The target is a neocarzinostatin family protein from Nocardioidaceae.

Target sequence: MRHISLAVALTAAAATAATVPLPAGAAPDTEVFVVSTQFWDGPSPVVAATGPFAGCTSVQELDGAQAIQTGPNSVLFVGTKELDCADGTVTIAYEATINTRSGRKTFGTWSVVDSTLDGVAFGGGRLTGDAARCELLPGAEGCILDTFTGSVGG

Starting minibinder sequence: NNYIIIQAKEGNPLSKLLFQLVVAIAFFGPEDPDEIPLEKVRRLLAENEDKDPKELLRVIEEIEEKYKDVLSPRALEIIKEIKEELR

This is the structural model for those sequences.
């Protein structure tokens, strides 16, 4: 029994050193959650979500958000949001840029900065905003449809 | 050069409404920046963020009067809420 354990322990140690420290959740799948963003006009509903985000129902903009003019026709939005989910909460930081001549669309990034949601201890990816798509949702005139895509883990 | 237009501050509902106005102008305003010159709005809001409500109300009414025909219904509703907060 113990001699088998020693051979297994050596094999397990090699496999553990190669795979265990940080591979979980970061590699294979891109997750998505989509928000009809209201900012401080009430909680923003999550209108579609995948994977560990499937139980998330709303997003709240947190205090301290900034709108920054970065050029004659360019605004950078920077802030933090909190996802309210059935099994926990996730706080993300985001930044997104709009060109005001083309309007209606933003391009940016997001990352997890705090979480109590299993499988979402870290992560991030791309953020795109689209005002034109909000016209397709009931009561959504003037909203922004924010799509968060990326990888999460932990 | 980067210039803060507005920061939404804790316990300051006006700053949150002004942030929403900037969002509305950026997303739903006219495509021609000469119709709503974002730099002028930025300067007016930056100069008046923590100042006399009457001066901010004058700025907001100027934006509304000049751009009412090109602002979305949601942007006009936000302007109405800002004006009520300032009165």
């Amino acid at each position: 029994m113990r001699h088998i354990s020693l051979a297994v322990a050596l094999t397990a140690a090699a496999a553990t050193a190669a795979t265990v420290p940080l591979p979980a959740g970061a590699a294979p799948d891109t997750e998505v959650f989509v928000v009809s963003t209201q900012f401080w006009d009430g909680p923003s509903p999550v209108v579609a979500a995948t994977g560990p985000f499937a139980g998330c129902t709303s997003v709240q903009e947190l205090d301290g958000a900034q709108a920054i003019q970065t050029g004659p026709n360019s605004v950078l939005f920077v802030g933090t949001k909190e996802l309210d989910c059935a099994d926990g909460t996730v706080t993300i930081a985001y930044e997104a840029t709009i060109n005001t001549r083309s309007g209606r669309k933003t391009f940016g990034t997001w990352s997890v900065v705090d979480s109590t949601l299993d499988g979402v201890a870290f992560g991030g990816g791309r953020l795109t905003g689209d005002a034109a798509r909000c016209e397709l949702l009931p009561g959504a005139e003037g909203c922004i449809l924010d799509t968060f895509t990326g990888s999460v883990g932990g | 050069n980067n210039y803060i237009i507005i920061q939404a501050k804790e316990g300051n509902p006006l700053s949150k409404l002004l942030f929403q106005l900037v969002v509305a102008i950026a997303f739903f305003g006219p495509e021609d920046p000469d119709e709503i010159p974002l730099e002028k709005v930025r300067r007016l809001l930056a100069e008046n963020e923590d100042k006399d409500p009457k001066e901010l109300l004058r700025v907001i009414e100027e934006i509304e009067e000049k751009y009412k025909d090109v602002l979305s219904p949601r942007a006009l509703e936000i302007i109405k809420e800002i004006k009520e907060e300032l009165r």

Every structure and outcome here is a model's prediction of the interface, and none is a laboratory measurement.

## Round 1

True or false: compared with the starting design, p.Phe27Arg changes predicted binding very little.

Result: False; predicted binding deteriorates. On the binder's first helix, Phe27 rests against target Phe77, Ile98, Thr106, Ala131 and Ile144. Arginine adds a hydrogen bond to target Thr106 and a salt bridge to Asp146, but loses Phe77 and Ala131. The polar gains apparently cannot replace an aromatic ring on this largely hydrophobic patch.

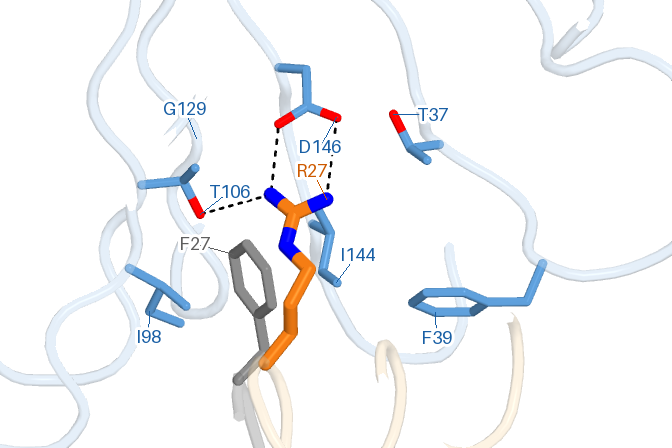
p.Phe27Arg near target Ile98, Thr106, Ile144 and Asp146, with the old side chain gray, the new one orange and target residues blue. Here and below, any dashes link polar atoms that lie close in one sampled model; the text goes by what most predictions agree on, which may be fewer bonds.

## Round 2

Is p.Asn1Leu/p.Gln20Asp/p.Val23Pro a predicted gain, loss or neutral change for binding?

Result: A large loss, with no reliable docking predicted. Binder Asn1 only grazes the target, but in the first helix Gln20 touches target Phe39 and Trp40, and Val23 touches Phe39 and Phe77. Proline may disrupt the helix, and aspartate brings charge to an aromatic surface, though the effects cannot be separated.

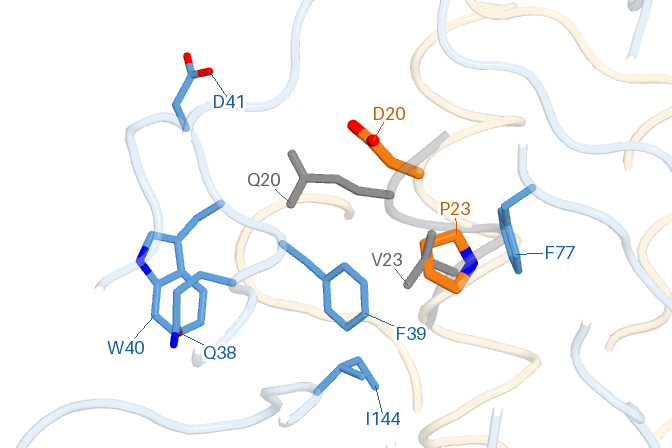
p.Gln20Asp and p.Val23Pro near target Phe39, Trp40 and Phe77.

## Round 3

Is the interaction with the target likely to be reinforced by p.Leu71Phe?

Result: No, it is likely left as is. Neither leucine nor phenylalanine at this binder loop position keeps contact with the target, so the larger ring presumably has nothing to add. The starting design stays.

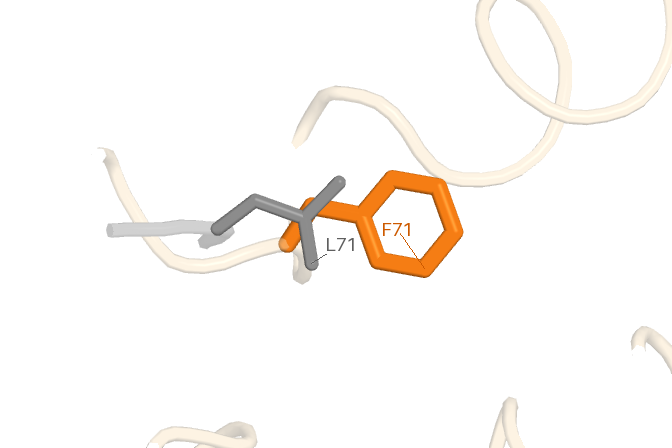
p.Leu71Phe, with no target residue close enough to draw.

## Round 4

Is p.Lys9Gln/p.Phe19Ile/p.Ala26Arg tolerated without loss of predicted affinity?

Result: No, predicted affinity falls sharply, and the model cannot place the binder with confidence. Binder Phe19, in the first helix, spans target Phe39, Trp40, Ala65, Gln66, Ala67 and Phe77, while Lys9 and Ala26 make only glancing contact. Losing the ring is a plausible cause, but a bulky arginine near target Arg104 could also contribute.

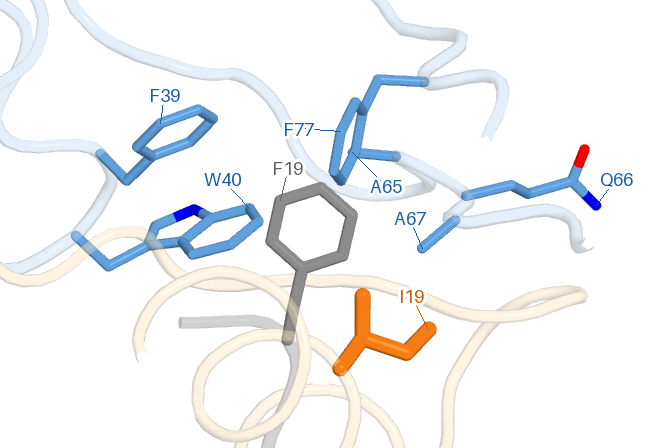
p.Phe19Ile laid onto the earlier design's pose, among target Phe39, Trp40, Ala67 and Phe77.

## Round 5

Assuming the p.Glu39Asp variant were built, would it beat the best design so far at binding the target?

Result: Probably not; they are predicted to be even. Glu39, on the binder's second helix, only brushes target Gln69, whereas the shorter aspartate hydrogen-bonds to it. The charge is unchanged, and the extra bond seems worth little, perhaps because water competes for it. The change is not kept.

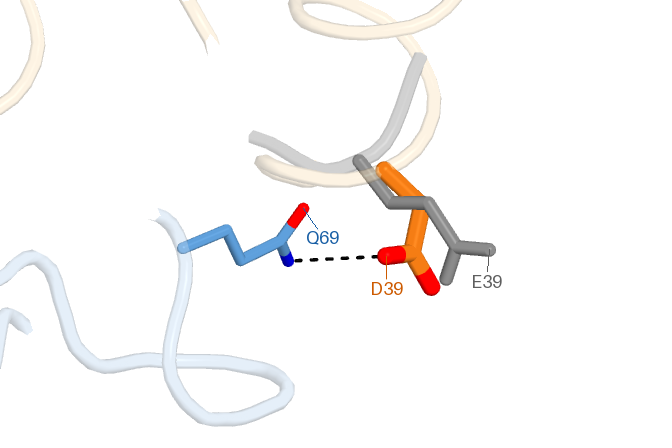
p.Glu39Asp beside target Gln69.

## Round 6

Is predicted binding to the target enhanced by p.Ile6Pro?

Result: No, it is greatly diminished, and no dependable binding arrangement emerges. Ile6 lies in the binder's strand and pairs with target Ala67 through backbone hydrogen bonding. Proline has no amide hydrogen to donate and fits strands poorly, so it probably breaks this pairing.

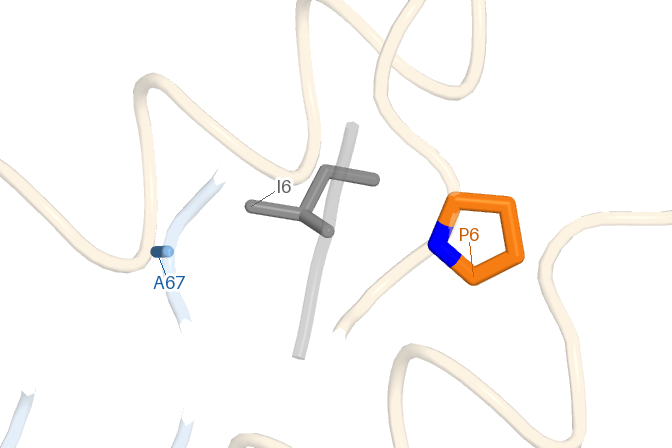
p.Ile6Pro laid onto the earlier design's pose, beside target Ala67.

## Round 7

True or false: compared with the best design so far, p.Ile6Leu/p.Glu10Asn/p.Gly11Lys changes predicted binding very little.

Result: False; predicted binding deteriorates greatly. Binder Leu6 preserves the backbone pairing with target Ala67. In the following loop, Asn10 replaces a like-charge encounter with target Asp63 by a backbone hydrogen bond, while Lys11 loses glycine's faint contact there. These contacts do not explain the drop. The loop may need glycine's flexibility, but that is not tested alone.

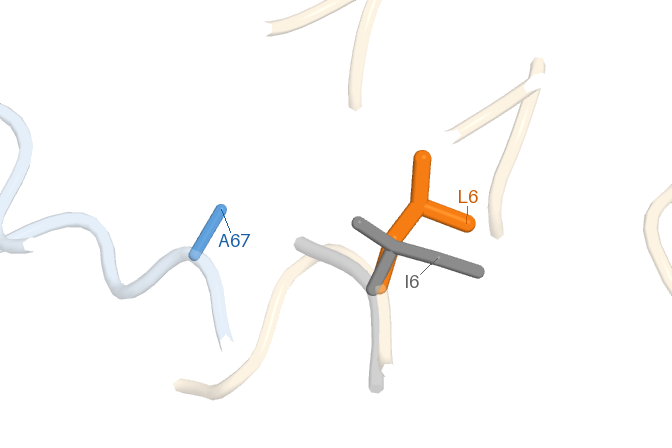
p.Ile6Leu beside target Ala67.

## Round 8

Should p.Val23Ala be labelled a gain, a loss or neutral for predicted binding?

Result: A loss. Alanine on the binder's first helix still reaches target Phe39 and Phe77, as valine does. With two fewer methyl groups, it probably fills the space against those rings less completely. Keeping the same neighbours does not guarantee the same fit.

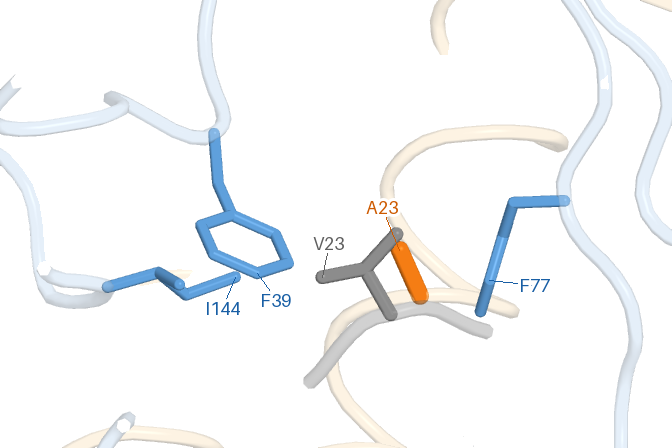
p.Val23Ala near target Phe39, Phe77 and Ile144.

## Round 9

Is p.Leu56Met likely to reinforce the interaction with the target?

Result: Yes, it is likely reinforced, and this becomes the best design so far. Neither side chain, on the binder's third helix, engages the target. Elsewhere, binder Ala26 gains a backbone hydrogen bond to target Arg104, and binder Pro33 trades target Asn73 for Thr100. Those shifts also accompany the neutral p.Glu39Asp, so they do not explain the gain. An effect on the binder's own packing is possible.

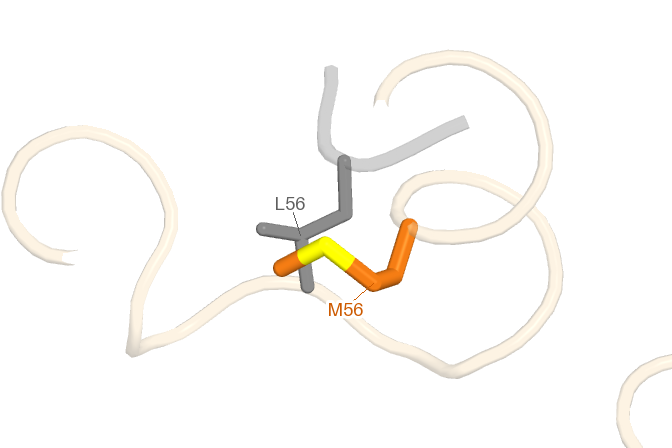
p.Leu56Met, with no target residue within drawing range.

## Round 10

Can the design, now carrying Met56, tolerate p.Phe19Ala without losing predicted affinity?

Result: No, much of the predicted affinity is lost, and the binder has no convincing placement. Alanine cannot bridge from target Phe39 and Trp40 to Ala67 and Phe77 as binder Phe19 does. Unlike round 4, this round isolates the position, and it suggests that the large hydrophobic ring anchors the first helix.

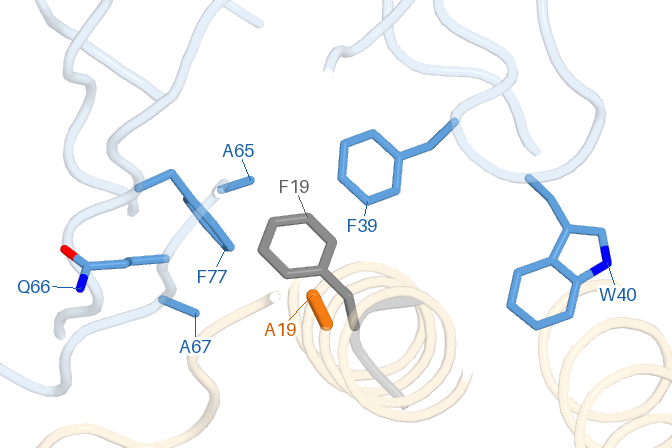
p.Phe19Ala among target Phe39, Trp40, Ala65, Gln66, Ala67 and Phe77.

## Round 11

If it were built, would the p.Lys40Glu variant bind the target better than the best design so far?

Result: Most likely yes, by the prediction, and Glu40 is carried forward with Met56. This position on the binder's second helix makes no lasting target contact before or after, so contacts offer no explanation. Reversing the charge might improve electrostatics within the binder.

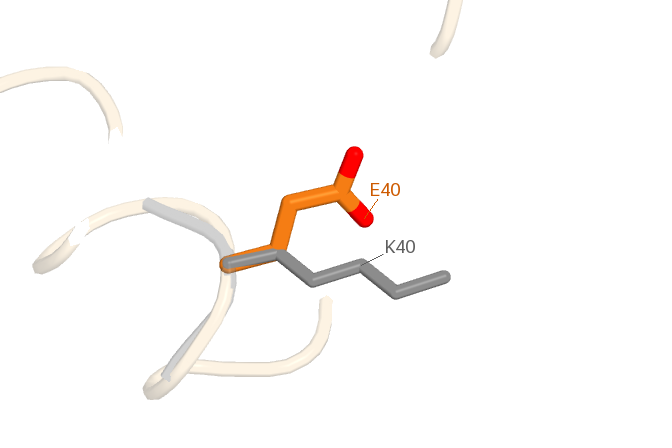
p.Lys40Glu, with no target residue near enough to show.

## Round 12

Does p.Lys9Asp/p.Glu10Arg/p.Asp34Ala enhance predicted binding?

Result: No, it is sharply diminished. All three positions lie in binder loops. Arg10 removes a negative charge beside target Asp63 and gains a backbone hydrogen bond to it, but Asp9 introduces a new negative charge there. Ala34 gives up the salt bridge to target Arg101. Either the repulsion or the missing bridge could hurt, and neither is isolated.

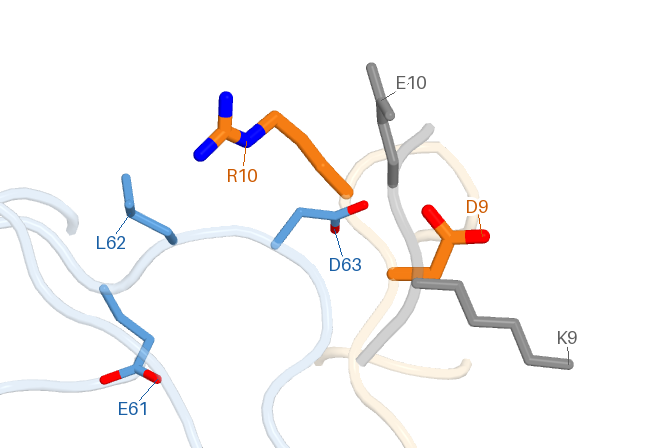
p.Glu10Arg and p.Lys9Asp near target Glu61, Leu62 and Asp63.

## Round 13

True or false: compared with the best design so far, p.Arg42Met changes predicted binding very little.

Result: True. On the binder's second helix, Arg42 touches and hydrogen-bonds to target Gln69. Methionine drops the bond but lies against both Gln69 and Ala67. Backbone pairing with Gln69 passes from binder Tyr3 to Ile4, and binder Ile5 loses its hold on Ala67. Gains and losses appear to cancel, and Arg42 stays.

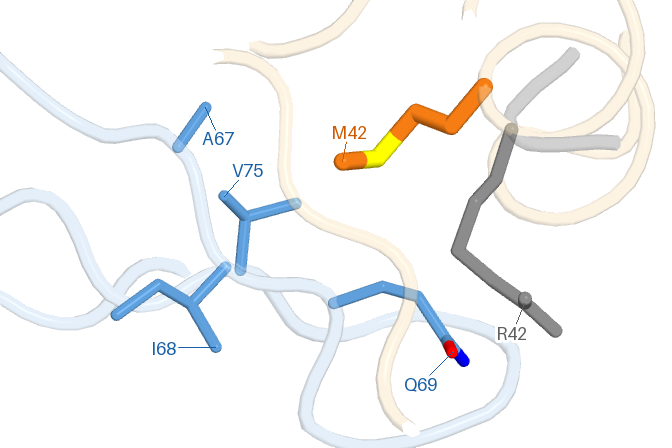
p.Arg42Met near target Ala67, Ile68, Gln69 and Val75.

## Round 14

For predicted binding, is p.Gln20Leu a gain, a loss or neutral?

Result: A loss. In the best design so far, binder Gln20 touches target Phe39 and hydrogen-bonds to its backbone. Leucine contacts both Phe39 and Trp40 but cannot make that bond. Despite the aromatic neighbours, this helix position seems to benefit from a polar tip that can reach the target's backbone.

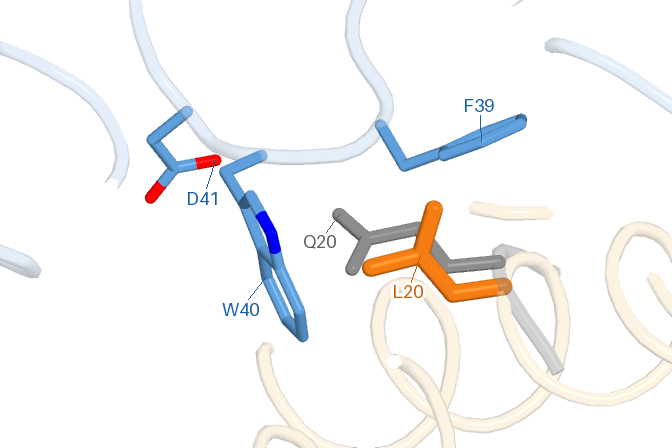
p.Gln20Leu near target Phe39, Trp40 and Asp41.

## Round 15

Is the interaction likely to be strengthened by p.Glu31Val?

Result: No, it is likely undermined. Binder Glu31, in the loop after the first helix, sits just within reach of target Arg104, and valine makes no persistent contact. So faint a contact explains little, though the acid may attract the arginine at a distance, or the branched valine may suit the loop poorly.

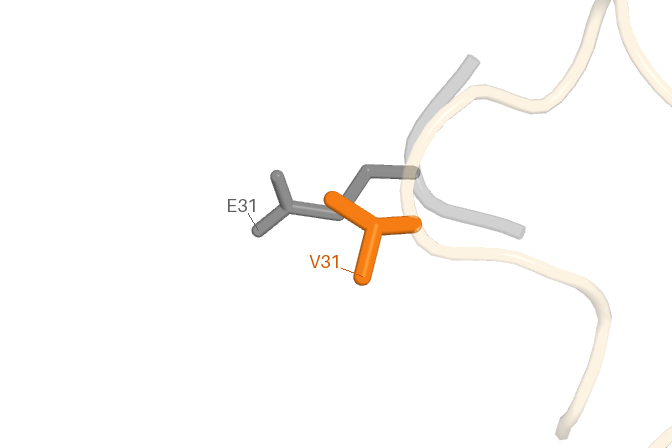
p.Glu31Val, with no target residue close enough to appear.

## Round 16

Is p.Val22Leu tolerated with predicted affinity intact?

Result: No, the predicted loss is large. Val22, on the binder's first helix, skims target Ala67, and leucine skims both Ala67 and Val75. Farther away, binder Lys16 loses its salt bridge to target Asp63, while binder Glu10 gains a backbone hydrogen bond there. The longer side chain may nudge the helix out of position, although the local contacts hardly account for such a drop.

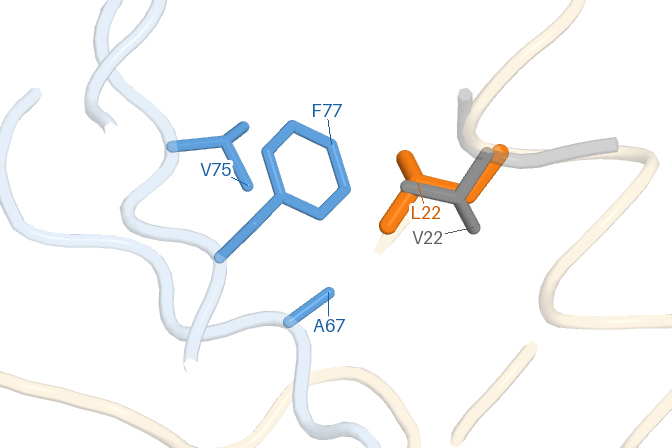
p.Val22Leu near target Ala67, Val75 and Phe77.

## Round 17

Assuming p.Gln20Lys/p.Pro30Val/p.Asp32Ile were built, would it outdo the best design so far at binding?

Result: Probably not; it is predicted to fall far short. Binder Lys20 forms a salt bridge with target Asp41 but abandons Phe39. In the binder's loop, Val30 loses proline's backbone hydrogen bond to target Arg104, and Ile32 loses aspartate's light contact with target Arg101. Neighbouring contacts rearrange too. The missing bond to Phe39 echoes round 14, but the loop changes may matter as much.

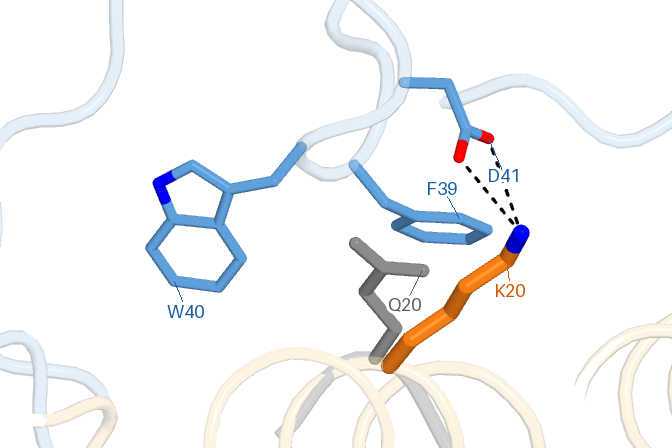
p.Gln20Lys near target Phe39, Trp40 and Asp41.

## Round 18

Is predicted binding enhanced by p.Ile6Leu/p.Glu35Ala/p.Arg42Met?

Result: Yes, it is enhanced, and all three changes are kept. Binder Leu6 maintains the strand pairing with target Ala67, and loop position 35 stays clear of the target. Binder Met42 gives up arginine's hydrogen bond to target Gln69 but covers Ala67, Gln69 and Val75, and the strand contacts shift much as in round 13. Since Met42 alone is neutral, the gain seems to need one or both companions, and no single change earns the credit.

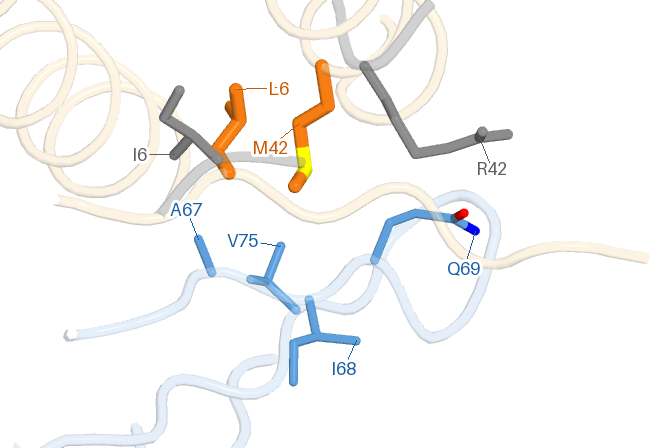
p.Arg42Met and p.Ile6Leu near target Ala67, Ile68, Gln69 and Val75.

## What the predictions favor

The best design overall carries p.Ile6Leu/p.Glu35Ala/p.Lys40Glu/p.Arg42Met/p.Leu56Met. It is predicted to bind far better than the starting design, with a confidently modelled interface.

Final sequence: NNYIILQAKEGNPLSKLLFQLVVAIAFFGPEDPDAIPLEEVMRLLAENEDKDPKEMLRVIEEIEEKYKDVLSPRALEIIKEIKEELR

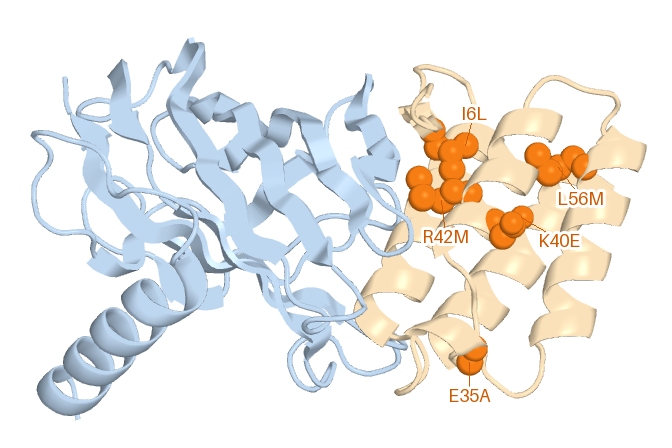
The final complex, with the target pale blue, the binder pale orange and side chains that differ from the start as orange spheres.

The predictions favor a binder strand whose backbone pairs with the target between Gly64 and Gln69, through binder positions 4, 6 and 8. Position 6 accepts isoleucine or leucine, but not proline.

Beside that strand, they favor a helix that covers the target's hydrophobic surface. Binder Phe19 supplies a large ring against target Phe39, Trp40 and Phe77, and binder Phe27 another against target Ile98 and Ile144. Valine suits binder positions 22 and 23, where leucine at the first and alanine at the second fare worse. Binder position 20 does best with glutamine, which can hydrogen-bond to the backbone of target Phe39.

Around this core, the favored design keeps salt bridges from binder Lys16, Asp34 and Arg74 to target Asp63, Arg101 and Asp41, respectively, though none is tested alone. Binder position 42 takes arginine or methionine, while Glu40 and Met56 help without touching the target.

The predictions disfavor shrinking the hydrophobic anchors, trading them for charge, and putting proline into the pairing strand. They also advise caution in the binder loops at positions 9 to 11 and 30 to 34, where every variant tried fares worse, mostly with several changes at once.